The target, a HicA-family toxin from a Parcubacteria group bacterium: MPKLPIINSRQMVGVLKKFGFVELRHKSSSHLMLKHPDGRWTIVPIHGGRDIPKGTLKSILKATDISLEDLIKNL
The starting binder, a 118-residue nanobody: QVQLQESGGGLVQAGGSLRLSCAASGTLSNIVAVGWYRQAPGKERELVAGIMRVGLIWYADSVKSRFTISRDNAKNTVYLQMNSLKPEDTAVYYCAAFEGSGRRPSYWGQGTQVTVSS

HicA toxins are small RNA-cutting proteins that are normally held in check by a partner antitoxin, HicB. Everything below about structure or binding came out of a structure prediction model; none of it was measured in an assay. Residues are numbered sequentially along each chain as shown, not by an antibody scheme.

In the starting model, the binder sat across the target's strands, its neighboring helix and the loop before the strands. The center was largely nonpolar. The binder's Leu56, in CDR2, packed on target His31, Ile43 and Pro45, while its Trp58 packed on target His26, Met33 and Ile43. Binder Met52 reached target Ile43, Ser59 and Ile60, and Val54 touched target Thr56 and Ser59. Target Trp41 was a second focus, contacted by the binder's Ala33, Leu47 and Phe98 and hydrogen-bonded to its Tyr37. Around the edge, binder Val32 packed on target Lys62 and Ala63, the backbone of binder Ile57 hydrogen-bonded to target His31, and binder Asp61 and Lys64 made polar contacts with target His26 and the backbone of target Ser28. This design was the first incumbent.

Trial 1 made one substitution in CDR3, p.Ser101Met. Per the run, it appeared to compromise binding, and the incumbent stayed. Ser101 had only grazed target Lys62 and Asp65. With methionine there, the model could not settle on a confident placement, so the new contacts are unknown. One possible reason is that a longer, nonpolar side chain gains little beside two charged residues.

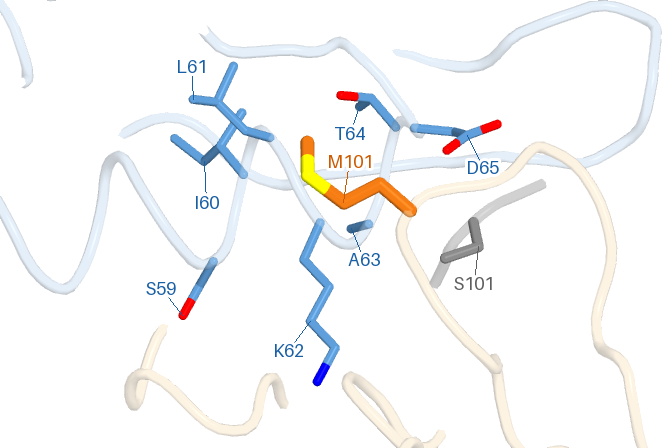
With the old side chain in gray, the new one in orange and the target in blue, p.Ser101Met is shown near target Ser59, Ile60, Leu61, Lys62, Ala63, Thr64 and Asp65. In every panel, a dashed line is a polar contact in that particular model; some don't hold up in repeat predictions, and the text doesn't count them.

Trial 2 combined p.Asn30Val in CDR1 with p.Gly50Asp + p.Ile57Leu in CDR2. The variant was thought to be less able to bind the target, and it was set aside. Asn30 had lightly touched target Lys62, Gly50 had sat near target Trp41 and Ile43, and Ile57 had held His31 through its backbone. No reliable pose emerged for the triple variant. The aspartate may have contributed, since it put a charge beside two nonpolar residues, but the three changes cannot be separated.

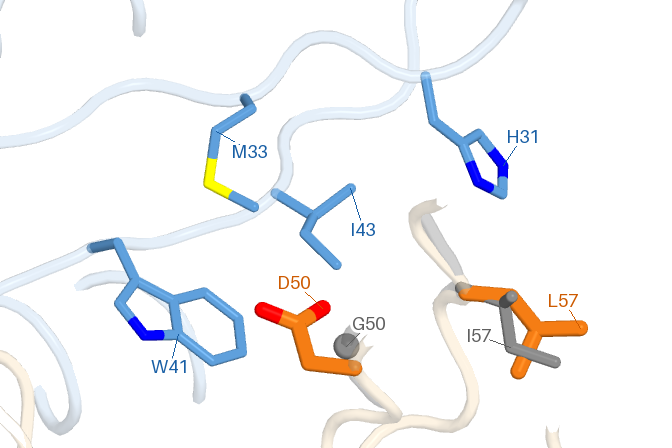
p.Gly50Asp and p.Ile57Leu are shown with target His31, Met33, Trp41 and Ile43.

Trial 3 tested p.Ala33Thr, in CDR1, by itself. Against the incumbent, it was predicted to be far stronger, and it became the new incumbent. Residue 33 packed on target Trp41 both before and after, while the binder's Phe98 lost its own contact with that tryptophan. The listed contacts therefore do not account for so large a gain. Threonine's slightly greater size may have suited the spot beside Trp41, but that is only an inference.

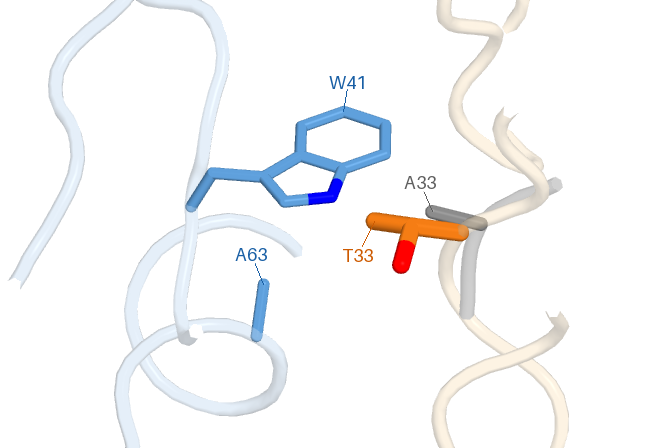
p.Ala33Thr is shown with target Trp41 and Ala63.

Trial 4 changed three loops at once: p.Thr33Leu in CDR1, p.Trp58Lys in CDR2 and p.Phe98Gln in CDR3. With these introduced, the predicted verdict for binding was a large impairment, and the incumbent held. Thr33 had packed on target Trp41, and Trp58 on target Leu24, Met33 and Ile43; Phe98 had no steady contact to lose. The variant's own placement was uncertain. Swapping a broad aromatic side chain for a charged one among nonpolar neighbors is a plausible cause, though not an isolated one.

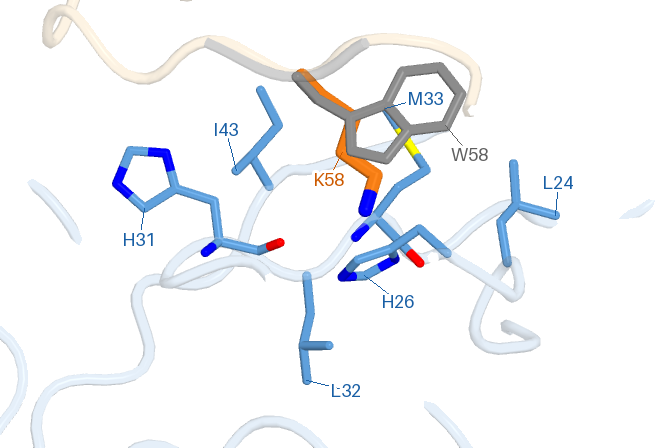
p.Trp58Lys is shown with target Leu24, His26, His31, Leu32, Met33 and Ile43.

Trial 5 joined p.Val34Lys (CDR1), p.Leu56Thr (CDR2) and p.Ser101Asn (CDR3). As far as binding the target goes, the set was predicted to be strongly detrimental, and it was not kept. Leu56 had the most to lose, with its packing on target His31, Ile43 and Pro45; Val34 only brushed target Trp41, and Ser101 only grazed Lys62 and Asp65. The model gave no dependable view of the replacements. Threonine is smaller and more polar than leucine, which may have weakened the nonpolar center.

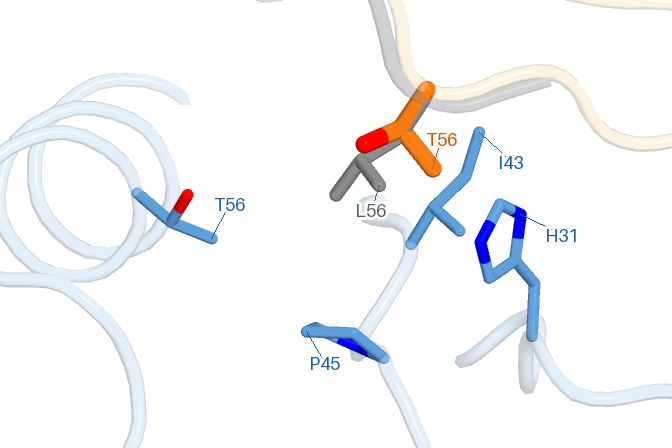
p.Leu56Thr is shown with target His31, Ile43, Pro45 and Thr56.

Trial 6 carried p.Leu56Gly + p.Ile57His in CDR2 and p.Phe98Tyr in CDR3. Per the run, the combination appeared to compromise binding badly, so the incumbent remained. Glycine has no side chain with which to replace leucine's packing on target His31, Ile43 and Pro45, and that is the likeliest reason. Ile57 had been bonded to His31 through its backbone, and Phe98 had no steady partner on the target. Where the new residues would sit was not resolved with confidence.

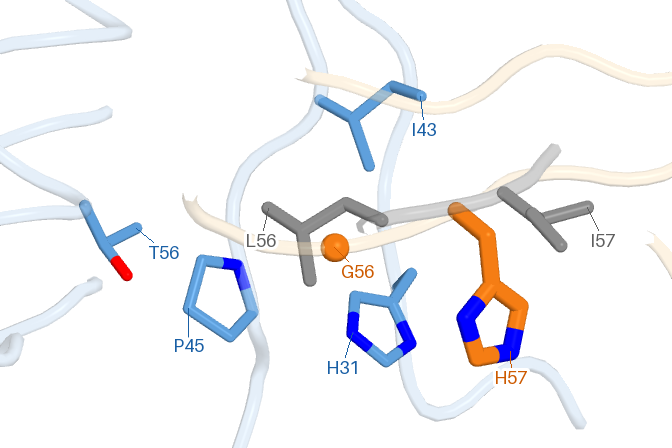
p.Leu56Gly and p.Ile57His are shown with target His31, Ile43, Pro45 and Thr56.

Trial 7 placed larger side chains at three positions: p.Gly35Tyr in CDR1, p.Ile57Tyr in CDR2 and p.Gly100Gln in CDR3. The variant was thought to be far less able to bind the target, and it was dropped. Gly35 had lain lightly against target Trp41 and Gly100 against target Lys62, while Ile57 had supplied the backbone hydrogen bond to His31. The modelled pose was too uncertain to show what replaced these. Added bulk, especially where glycines had been, may have been hard to fit.

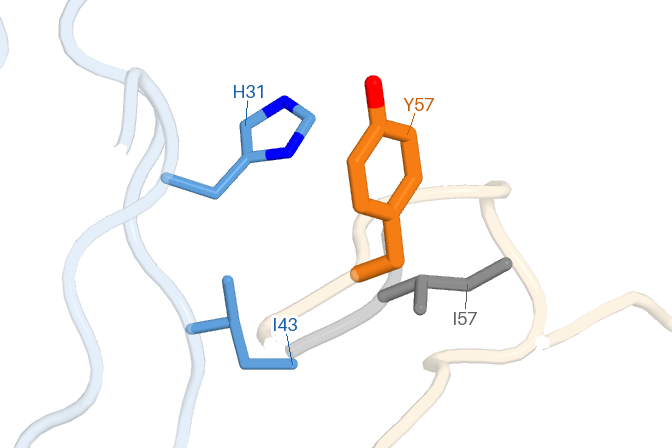
p.Ile57Tyr is shown with target His31 and Ile43.

Trial 8 grouped p.Gly35Met (CDR1), p.Leu56Met (CDR2) and p.Ser101Gly (CDR3). Against the incumbent, it was predicted to be far weaker, and nothing was carried forward. Methionine is nonpolar like leucine, so a loss of nonpolar character at position 56 cannot be the explanation. The earlier contacts were Leu56 on target His31, Ile43 and Pro45, with only light touches from Gly35 and Ser101. Without a trustworthy pose, the contacts leave the result unexplained.

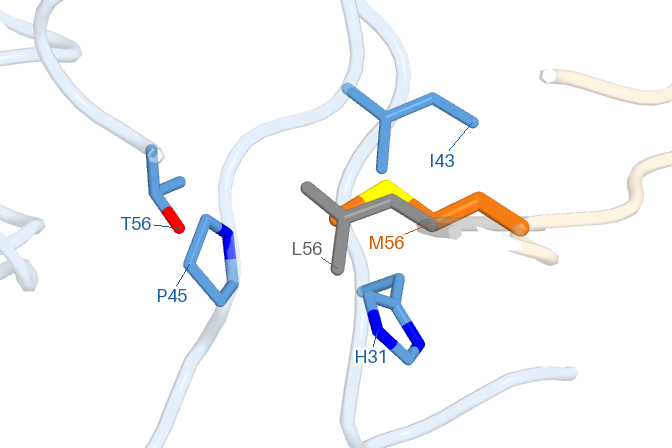
p.Leu56Met is shown with target His31, Ile43, Pro45 and Thr56.

Trial 9 made a single change in CDR2, p.Leu56Ser. With it introduced, the predicted verdict for binding was a large impairment, and the incumbent stayed. Here the effect belongs to position 56 alone. Leucine had packed on target His31, Ile43 and Pro45; serine is small and polar, and probably could not replace that nonpolar contact. The model did not place the variant confidently.

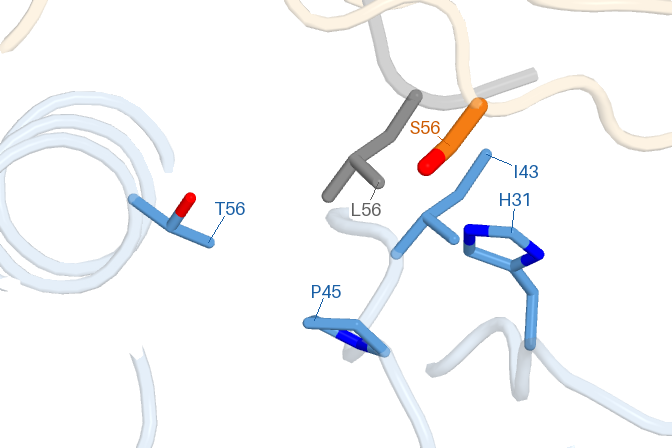
p.Leu56Ser is shown with target His31, Ile43, Pro45 and Thr56.

Trial 10 paired p.Gly35Arg in CDR1 with p.Ser101Thr in CDR3. As far as binding the target goes, the pair was predicted to be strongly detrimental, and it was rejected. Both original residues made only slight contact, Gly35 with target Trp41 and Ser101 with target Lys62 and Asp65. The new arrangement remained unclear. A long, charged arginine in place of a glycine beside Trp41 is the more obvious suspect, but the pair was not split.

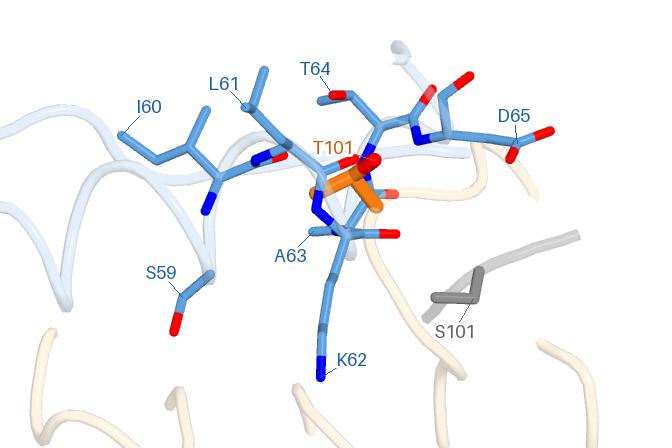
p.Ser101Thr is shown with target Ser59, Ile60, Leu61, Lys62, Ala63, Thr64 and Asp65.

Trial 11 paired p.Val54Asn in CDR2 with p.Ser101Ile in CDR3. Per the run, the pair appeared to compromise binding severely, leaving the incumbent in place. In the incumbent, Val54 packed on target Ser59, and Ser101 sat at the fringe near Lys62 and Asp65. Asparagine is more polar than valine and may have packed less well, though isoleucine at 101 could equally have contributed. No firm pose was available to decide between them.

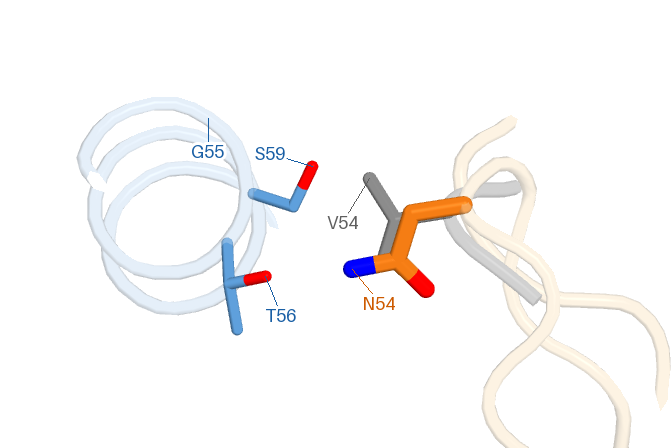
p.Val54Asn is shown with target Gly55, Thr56 and Ser59.

Trial 12 returned to position 54 with p.Val54His, joined by p.Gly102His in CDR3. The variant was thought to be far less able to bind the target, and it was not adopted. Val54 had packed on target Ser59, and Gly102 had come only marginally close to target Asp65. Histidine is bulkier and more polar than valine, which may have disturbed the packing, but the two changes were not tested apart and their placement was uncertain.

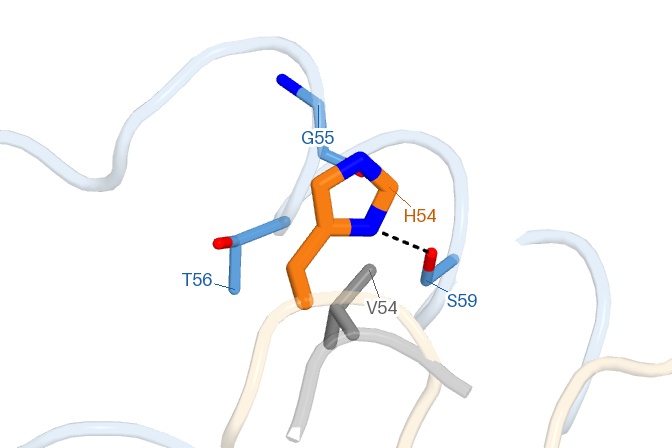
p.Val54His is shown with target Gly55, Thr56 and Ser59.

Trial 13 combined p.Val34Leu in CDR1 with p.Leu56Tyr in CDR2. Against the incumbent, it was predicted to be far weaker, and it went no further. Val34 made a slight contact with target Trp41, while Leu56 packed on His31, Ile43 and Pro45. Tyrosine is larger than leucine and carries a polar hydroxyl, so it may not have suited the same space. Again, the model offered no confident arrangement.

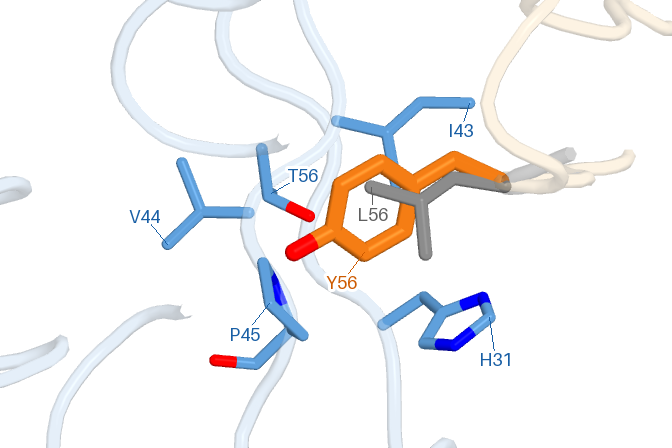
p.Leu56Tyr is shown with target His31, Ile43, Val44, Pro45 and Thr56.

Trial 14 changed one CDR3 residue, p.Arg103Met. With it introduced, the predicted verdict for binding was a large impairment, and the incumbent was unchanged. Arg103 had no steady contact with the target, whereas Met103 packed on target Asp38. A new contact thus came with a worse prediction. A nonpolar side chain against a negatively charged residue is a poor chemical match, which may be part of the reason.

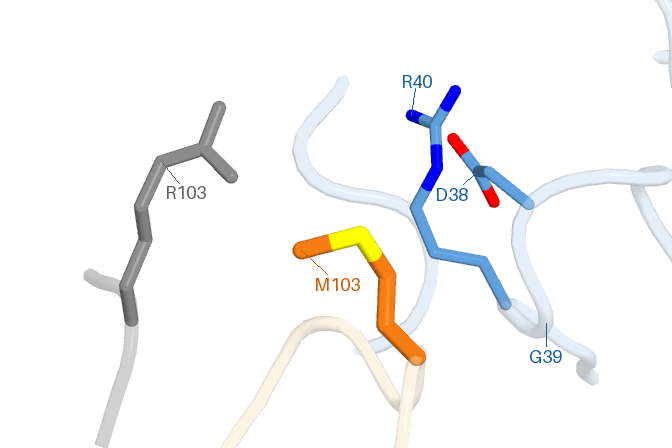
p.Arg103Met is shown with target Asp38, Gly39 and Arg40.

Trial 15 altered three consecutive CDR3 residues: p.Ser101Ala + p.Gly102Leu + p.Arg103Val. As far as binding the target goes, the set was predicted to be detrimental, and the incumbent stood. Yet it gained contacts. Leu102 packed on target Trp41 and Ala63 and formed backbone hydrogen bonds with both, Val103 packed on target Gly39 and Arg40, and the binder's Phe98 regained Trp41. In exchange, binder Val32 lost target Ala63 and binder Tyr37 lost its hydrogen bond to Trp41. Those losses may have mattered, but the contacts alone do not settle it.

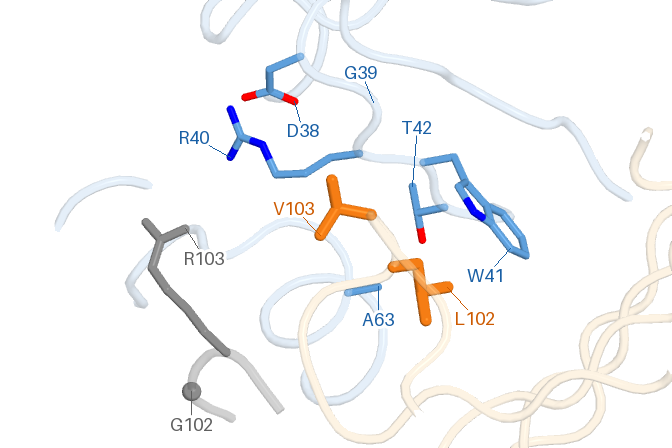
p.Gly102Leu and p.Arg103Val are shown with target Asp38, Gly39, Arg40, Trp41, Thr42 and Ala63.

Trial 16 joined p.Ser101Gly + p.Arg104Ser, both in CDR3. Per the run, the pair appeared to boost binding, and it became the incumbent. Gly101 still only skimmed target Lys62 and Asp65, and residue 104 had no steady contact before or after. The one listed gain was elsewhere, with binder Phe98 packing on target Ala63. That is a thin explanation, and the credit cannot be divided between the two substitutions.

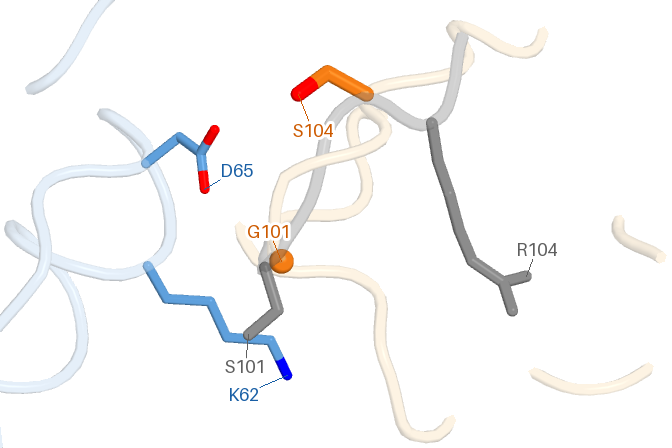
p.Ser101Gly and p.Arg104Ser are shown with target Lys62 and Asp65.

Trial 17 introduced three aromatic residues: p.Val32Trp + p.Val34Trp in CDR1 and p.Met52Phe in CDR2. The variant was thought to be far less able to bind the target, and the incumbent was retained. Val32 had packed on target Lys62 and Ala63, and Met52 on target Ile43, Ser59 and Ile60, while Val34 only lightly met Trp41. The outcome may reflect too much bulk in an already occupied interface, but no reliable pose confirmed it.

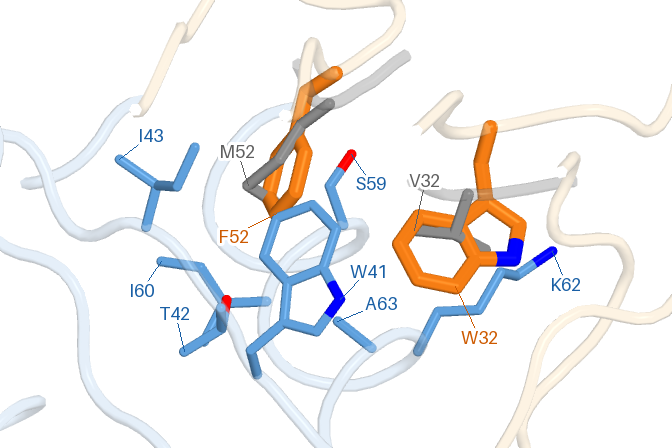
p.Val32Trp and p.Met52Phe are shown with target Trp41, Thr42, Ile43, Ser59, Ile60, Lys62 and Ala63.

Trial 18 combined p.Ile57Thr in CDR2 with p.Gly101Asn + p.Gly102Arg in CDR3. Against the incumbent, it was predicted to be stronger, and it was carried forward. Thr57 kept the hydrogen bond to target His31, as might be expected of a bond made by the binder's backbone. Asn101 stayed at the margin near Lys62 and Asp65, and Arg102 made no steady contact. Phe98 lost its packing on target Arg40 and Ala63, so the contacts do not explain the improvement.

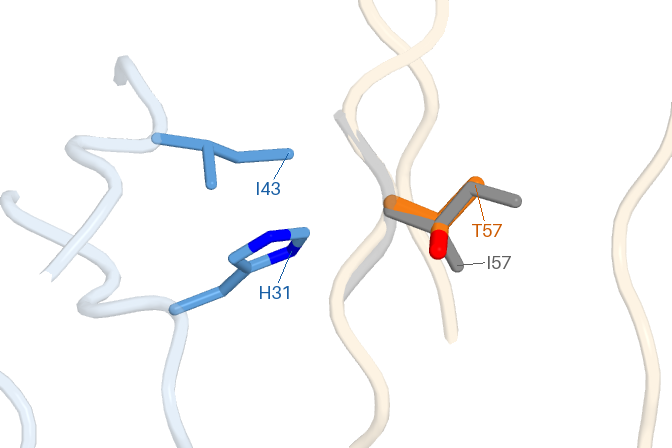
p.Ile57Thr is shown with target His31 and Ile43.

The overall best was therefore the design from trial 18, predicted to bind far better than the starting one. It differs from the start by p.Ala33Thr, p.Ile57Thr, p.Ser101Asn, p.Gly102Arg and p.Arg104Ser: QVQLQESGGGLVQAGGSLRLSCAASGTLSNIVTVGWYRQAPGKERELVAGIMRVGLTWYADSVKSRFTISRDNAKNTVYLQMNSLKPEDTAVYYCAAFEGNRRSPSYWGQGTQVTVSS

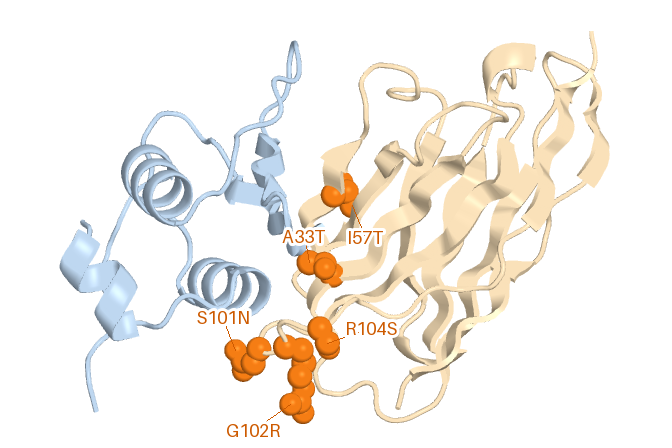
The whole final complex is shown with the target in pale blue, the binder in pale orange and the side chains that differ from the start as orange spheres.

For this target, the predictions favor a nonpolar CDR2 core. Leucine at binder position 56, against target His31, Ile43 and Pro45, is the best-supported requirement: serine alone was far worse, and threonine, glycine, methionine and tyrosine all appeared in losing combinations. Trp58, against Leu24, His26, Met33 and Ile43, and the nonpolar Met52 and Val54 also look worth keeping, although their replacements were never tested alone.

Beside target Trp41, the predictions favor threonine at position 33, the clearest single gain. Larger residues at Gly35 and changes to Val34 appeared only in losing sets, so caution is reasonable there. Val32, packed on Lys62 and Ala63, is likewise best left small and nonpolar until tryptophan is tried by itself.

At position 57, the backbone bond to His31 persisted with threonine; leucine, histidine and tyrosine occurred only in losing groups. In CDR3, Arg103 seems worth retaining, since methionine alone was far worse despite touching the target. Position 101 disfavored methionine alone, while glycine and asparagine each appeared in both winning and losing sets. Binder Tyr37, Leu47, Asp61 and Lys64 contribute contacts with Trp41, Met33, His26 and Ser28 but were never varied. Arg53 lies near target Lys62, a like-charge pairing that could be a weakness and remains untested. Above all, the predictions caution against polar or undersized replacements at Leu56, and against judging a CDR3 change by its number of contacts.